The starting design is a 124-residue nanobody set against an RNA-binding protein from Nitrososphaerota, possibly a single domain of that protein.

Target sequence: MKNAGSIMHIAGSGRAIIRLKAALPEGQVLYDSKGTKVARVMELIGPVSGPMASAALLTNNTKKSAGSDVFTKDGPAGGRR

Starting design: QVQLVESGGGSVQAGGSLRLSCAASGSTLSTYVMAWFRQAPGKGREGVAVIVGVPVSFDAVKGRFTISQDNAKNTLYLQMNSLKPEDTAMYYCAAVSKSNGFIRFSRPESYQYWGQGTQVTVSS

This is the structural model for those sequences.
């Protein structure tokens, strides 16, 4: 899995606001470090120099999501041989 | 202040390709976030692609359309491959200043400057 960024906070709408290392397409599924689905990118937002995602949460553990790193699985399967 | 003029639209058979151009004048494209939008009859204006450090496509076409920018020619492009009748729409070039601290990249209301549009019609 490749680190895609981190959750900054949960907005009043219930969306996770995620700081991205690079822009991602709408619909991209994001995972926690354990490989569990945690969010889906719904919208790209923010400044050009620091793009963010507004993401729908896919987990009921929203209280533990803020500050957590998020990952994509479309990178190399480097942790698995 | 920037004027945007799209070109390259037209009628094409399904499976064909088109390249849209958006010529800018009055300002340099490099100071703007540049995007393509489209509007099919009876539908709202929908984001197609944007450059946010890297090209990003927002449409359901996934990998068929590629946005690019030539700063030397002050021109934005949309390469449209494997066209389908569902791609029939008016295509718009749009810009917003990179200095904006908060942009909703797929939302037409975030963009300040618009071209007049170029029609793409894909026949079966």

All structures and outcomes here come from computation, and none from measurement. Residues are numbered sequentially along each chain, not by an antibody scheme.

The binder's CDR3 loop lies along a target strand and the loop that follows it. Binder Ile103 and Phe105 form backbone-to-backbone hydrogen bonds with target Gly46 and Leu44, respectively, while binder Lys98, Phe102 and Phe105 cover parts of the stretch from Leu44 to Val48. Binder Arg104 and Arg107 form salt bridges with target Glu43, and binder Ser106 hydrogen-bonds to target Glu26. From CDR2, Val52, Val56 and Phe58 rest mainly against neighbouring target loops.

## Trial 1: F102L

Binder Phe102 lies against target Ile45 and Gly46, and F102L replaces its ring with a smaller aliphatic group. Predicted affinity for the variant goes down. Leu102 only grazes Gly46, and binder Val52 and Arg104 lose their packing with target Pro51 and Glu43, respectively. Leucine probably covers this surface less well than a flat ring, and Phe102 stays.

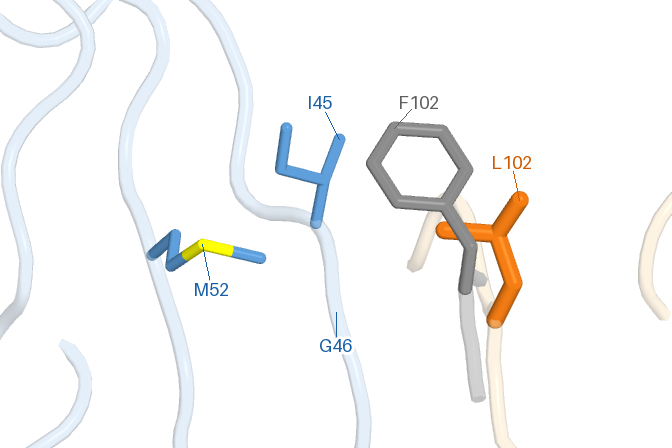
F102L beside target Ile45, Gly46 and Met52, with the old side chain in gray, the new one in orange and target residues in blue. Throughout, dashed lines are the polar contacts of just the one model drawn; a bond that most other predictions lack is treated as absent in the text.

## Trial 2: K98R

K98R exchanges one positive side chain for another where binder Lys98 touches target Val48. With it applied, predicted binding is essentially maintained. Arg98 still meets Val48, which gains contact with binder Val52 and loses it with Phe105, while binder Lys62 reaches target Pro25. Either long side chain seems adequate, and the swap is not kept.

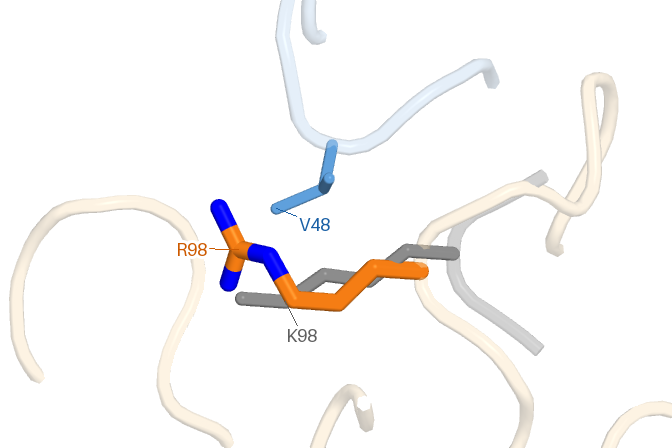
K98R with target Val48.

## Trial 3: S106D

Binder Ser106 hydrogen-bonds to target Glu26. Once S106D is introduced, the modelled interaction weakens sharply. No reliable pose emerges, but a negative charge near target Glu26 and Glu43 is likely to be repelled. Serine remains.

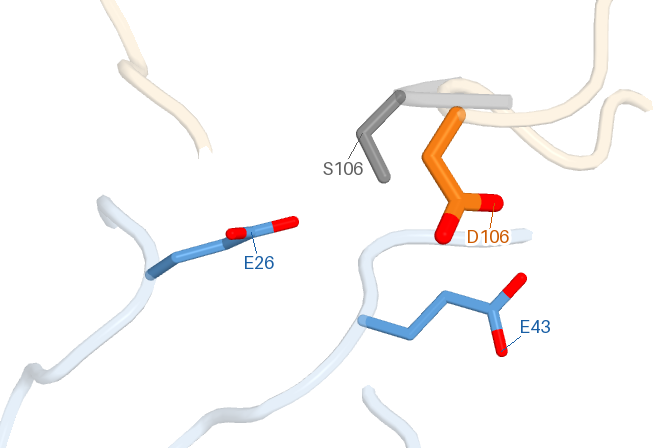
S106D with target Glu26 and Glu43.

## Trial 4: F105A

F105A removes the ring of binder Phe105, which spans target Leu44, Ile45, Gly46 and Val48. Following the swap, the complex shows severely impaired predicted binding. The binder cannot be placed with confidence. Alanine could still make the backbone bond to Leu44, so the missing ring is the likely cause, and the swap is dropped.

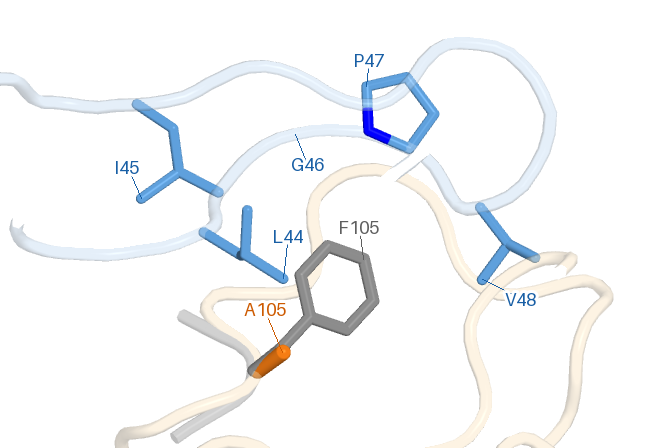
F105A with target residues Leu44 through Val48.

## Trial 5: V52Y

Binder Val52 sits against target Ala23 and Pro51, and V52Y puts an aromatic ring there. Predicted affinity falls steeply. The new contacts are uncertain, though tyrosine may be too bulky for the space between these target loops. Valine stays.

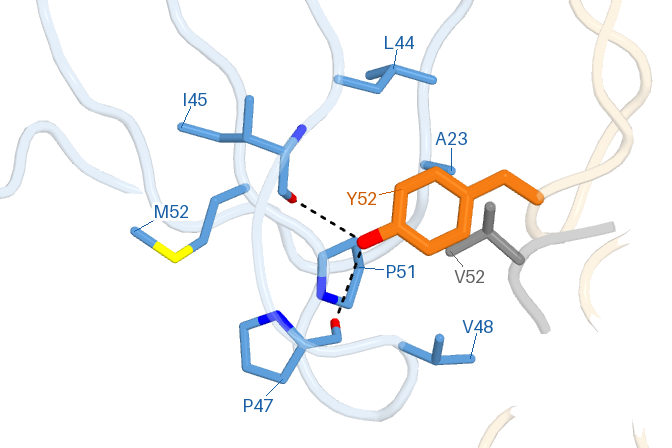
V52Y with nearby target residues, including Ala23, Leu44, Val48 and Pro51.

## Trial 6: F105V

F105V places a short, branched side chain where binder Phe105 covers target Leu44 to Gly46 and Val48. With it applied, binding is expected to be greatly reduced. No dependable pose results, and the swap is discarded. Hydrophobic character alone apparently cannot replace the ring's reach and flat face.

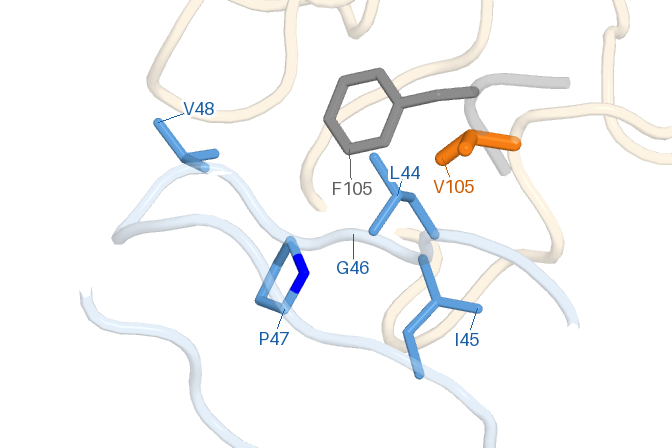
F105V with target residues Leu44 through Val48.

## Trial 7: F105W

F105W enlarges the ring that binder Phe105 lays over target Leu44, Ile45, Gly46 and Val48. Once it is introduced, the computed interaction weakens, though less than with alanine or valine. The binder's placement is again uncertain. An aromatic group may preserve some packing even if the double ring fits poorly. The swap is not kept.

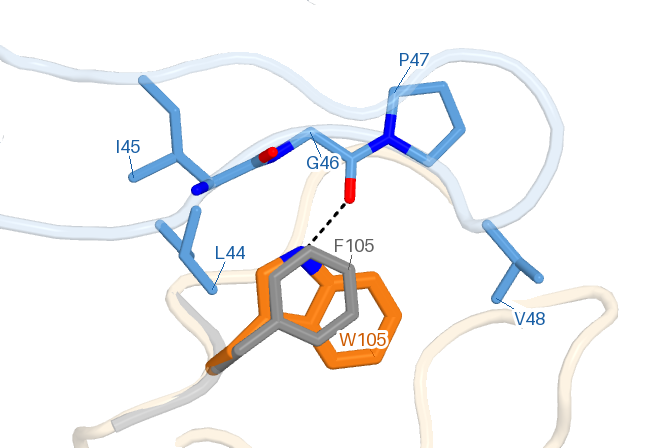
F105W with target residues Leu44 through Val48.

## Trial 8: F102I

F102I puts a branched aliphatic group where binder Phe102 meets target Ile45 and Gly46. Following the swap, the complex shows impaired predicted binding. Ile102 touches target Gly46 and Pro47 but leaves Ile45, and binder Val52 and Phe105 lose target Pro51 and Val48, respectively. A ring again seems the better shape, and Phe102 stays.

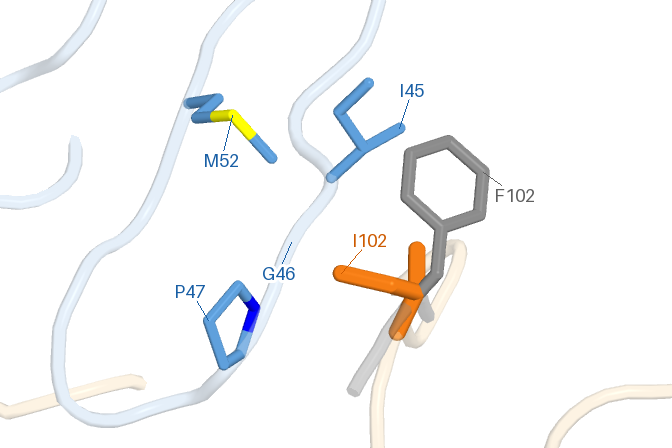
F102I with target Ile45, Gly46, Pro47 and Met52.

## Trial 9: F105Y

F105Y adds a hydroxyl to binder Phe105, whose ring rests on target Leu44, Ile45, Gly46 and Val48. Predicted affinity goes up. Tyr105 keeps the backbone bond to Leu44 and the packing along Leu44 to Gly46, and adds hydrogen bonds to the target backbone at Gly46, Pro47 and Val48. It probably preserves the fit of the single ring while satisfying exposed polar groups in the loop. This variant becomes the best design so far.

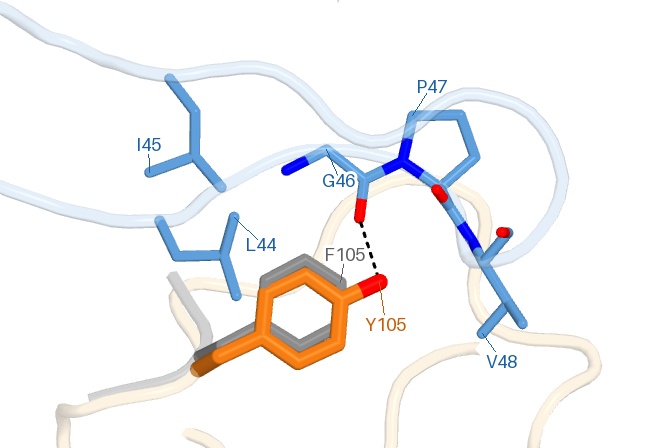
F105Y with target residues Leu44 through Val48.

## Trial 10: S106P

S106P replaces binder Ser106, the hydrogen-bond partner of target Glu26, with proline. With it applied, predicted binding is greatly reduced. Pro106 rests against target Glu43 and makes no bond to Glu26. Like aspartate, proline lacks serine's donor hydroxyl, which may explain both results, and it could also strain CDR3. The swap is dropped.

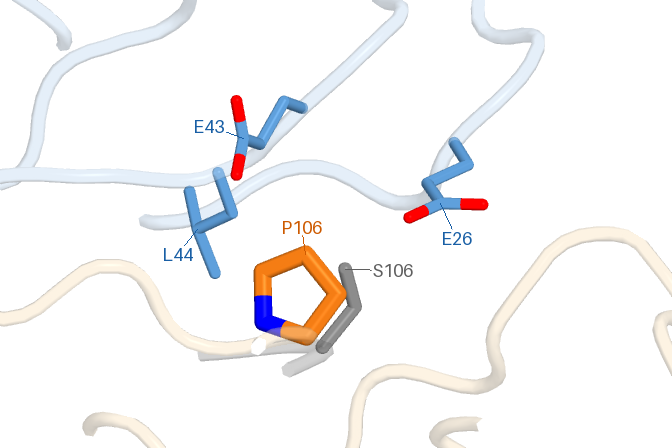
S106P with target Glu26, Glu43 and Leu44.

## Trial 11: F102Y

F102Y adds a hydroxyl to binder Phe102, which contacts target Ile45 and Gly46. Once it is introduced, the modelled interaction weakens. Tyr102 keeps both partners and also reaches target Met52, so the contacts do not explain the decline. A polar tip may be costly on this nonpolar patch. Phenylalanine remains.

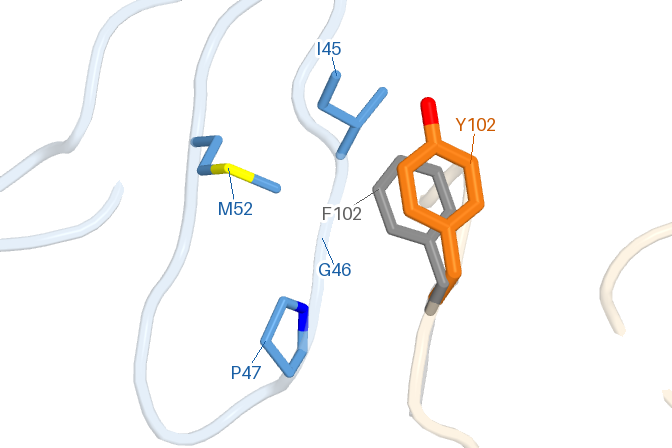
F102Y with target Ile45, Gly46, Pro47 and Met52.

## Trial 12: F58D

Binder Phe58 leans on target Glu26, and F58D substitutes a small acid. Following the swap, the complex shows roughly unchanged predicted binding. Asp58 sits near the like charge of Glu26 without an evident penalty, perhaps because solvent screens this spot. The swap is not carried forward.

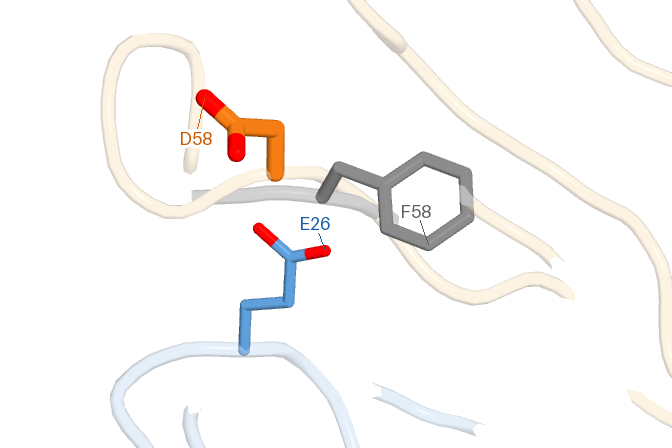
F58D with target Glu26.

## Trial 13: V52F

In the best design so far, binder Val52 touches target Ala23 and Leu44. Predicted affinity for the V52F variant goes down. Phe52 meets target Ala23, Val48 and Pro51, but binder Val56 loses Ala23 and binder Ser106 loses its bond to target Glu26. Together with the tyrosine result, this suggests that a ring here displaces the binder. Valine stays.

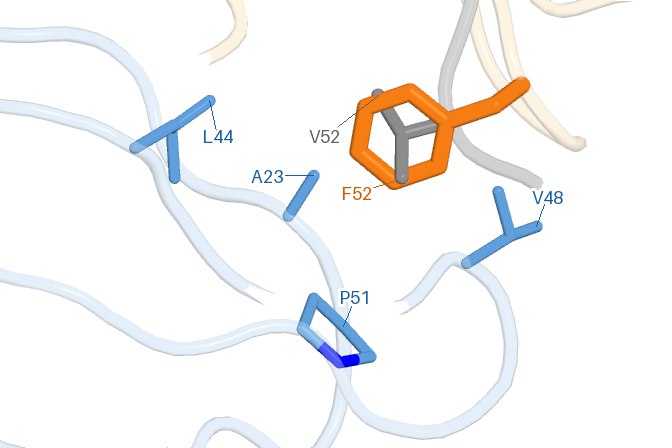
V52F with target Ala23, Leu44, Val48 and Pro51.

## Trial 14: I103R

Binder Ile103 bonds to target Gly46 through its backbone. With I103R applied, binding is presumably maintained, as the prediction hardly moves. Arg103 keeps that bond, and binder Asn100 gains one to target Ser49, while binder Val52 and Lys98 lose target Ala23 and Val48, respectively. The side chain probably matters little where the backbone makes the contact. Isoleucine is retained.

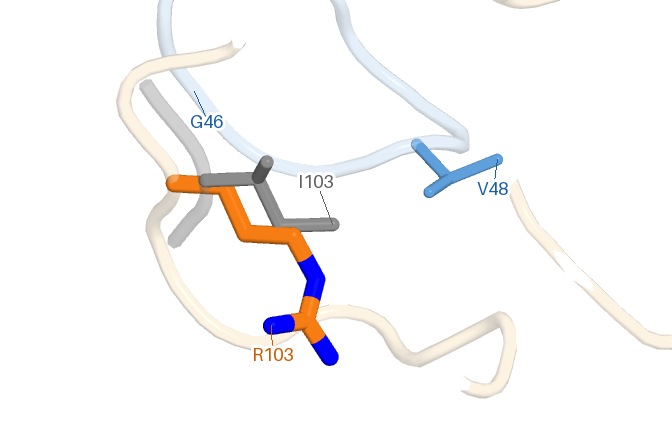
I103R with target Gly46 and Val48.

## Trial 15: F102L

F102L is now made alongside Tyr105, with binder Phe102 still lying on target Ile45 and Gly46. Once it is introduced, the computed interaction weakens. Leu102 has no lasting contact with the target, suggesting that the ring matters in both backgrounds. The swap is discarded.

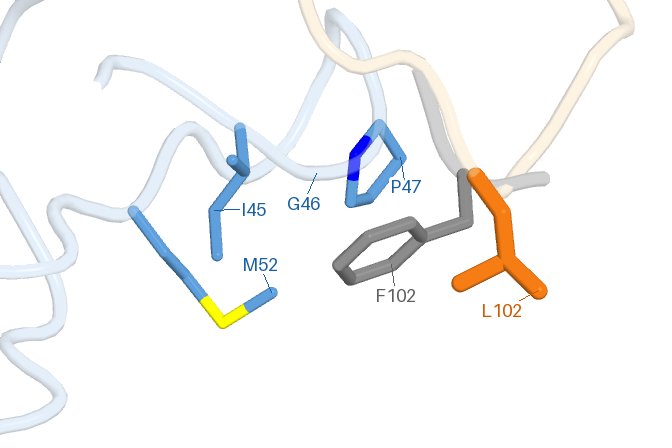
F102L with target Ile45, Gly46, Pro47 and Met52.

## Trial 16: G53N

Binder Gly53 makes no consistent target contact, and G53N gives it a short amide side chain. Following the swap, the complex shows improved predicted binding. Asn53 hydrogen-bonds to the backbone of target Lys21 and Ala23 and rests on Pro51, while binder Val54 now meets target Ala22 and Ala23. The amide likely fastens CDR2 to this loop. The variant, carrying F105Y and G53N, becomes the best design so far.

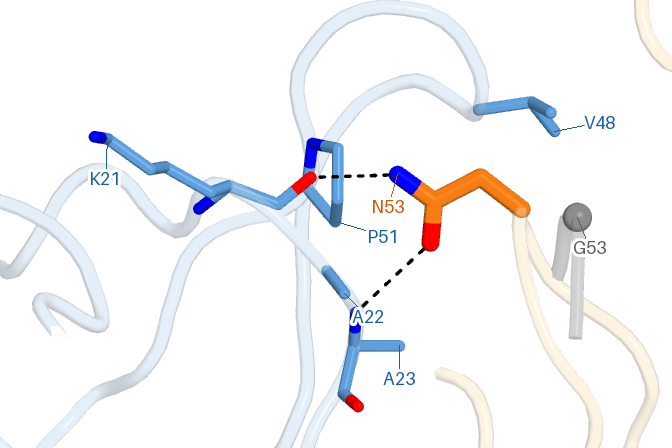
G53N with target Lys21, Ala22, Ala23, Val48 and Pro51.

## Trial 17: Y105R

Binder Tyr105 covers target Leu44 to Gly46 and bonds to the backbone of Leu44, Gly46, Pro47 and Val48. Predicted affinity for the Y105R variant drops steeply. No trustworthy pose is obtained. Arginine can donate hydrogen bonds, but its flexible, charged chain probably cannot reproduce the ring's packing. Tyrosine stays.

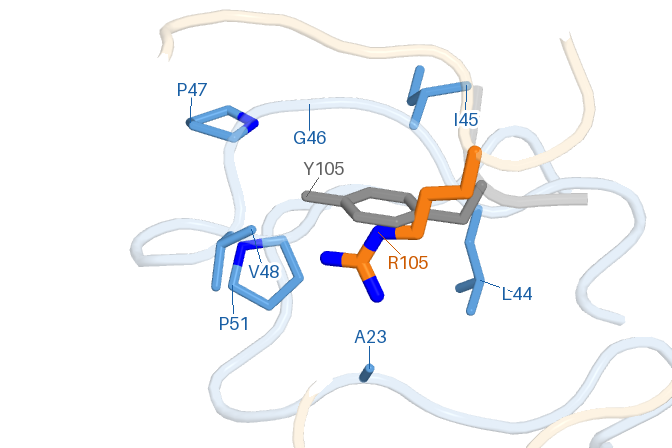
Y105R with target Ala23, Leu44 through Val48, and Pro51.

## What the predictions favor

The best design overall combines G53N and F105Y. Its predicted binding is far better than that of the starting design, and its interface is modelled with confidence.

Final design: QVQLVESGGGSVQAGGSLRLSCAASGSTLSTYVMAWFRQAPGKGREGVAVIVNVPVSFDAVKGRFTISQDNAKNTLYLQMNSLKPEDTAMYYCAAVSKSNGFIRYSRPESYQYWGQGTQVTVSS

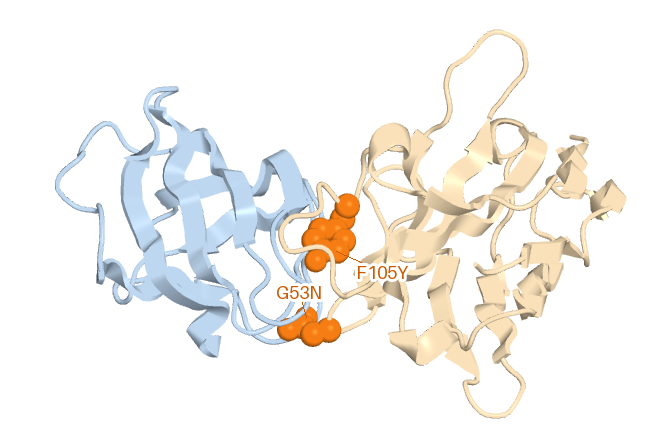
The whole final complex, with the target in pale blue, the binder in pale orange and the G53N and F105Y side chains as orange spheres.

The predictions favor a binder that engages the target's exposed backbone and covers the nonpolar surface beside it. In CDR3, position 105 calls for a single aromatic ring, preferably tyrosine. Tryptophan is plainly disfavored there, and alanine, valine and arginine strongly so. Position 102 prefers phenylalanine to leucine, isoleucine or tyrosine. Position 106 suits serine, a small neutral donor for target Glu26, and aspartate and proline are best avoided. Binder Arg104 and Arg107 pair with target Glu43 in both the starting and final designs, although neither is varied.

In CDR2, the predictions favor compact valine over an aromatic ring at position 52, and asparagine at 53 to reach the backbone of target Lys21 and Ala23. Binder positions 58, 98 and 103 each tolerate the one swap tried, with no predicted gain.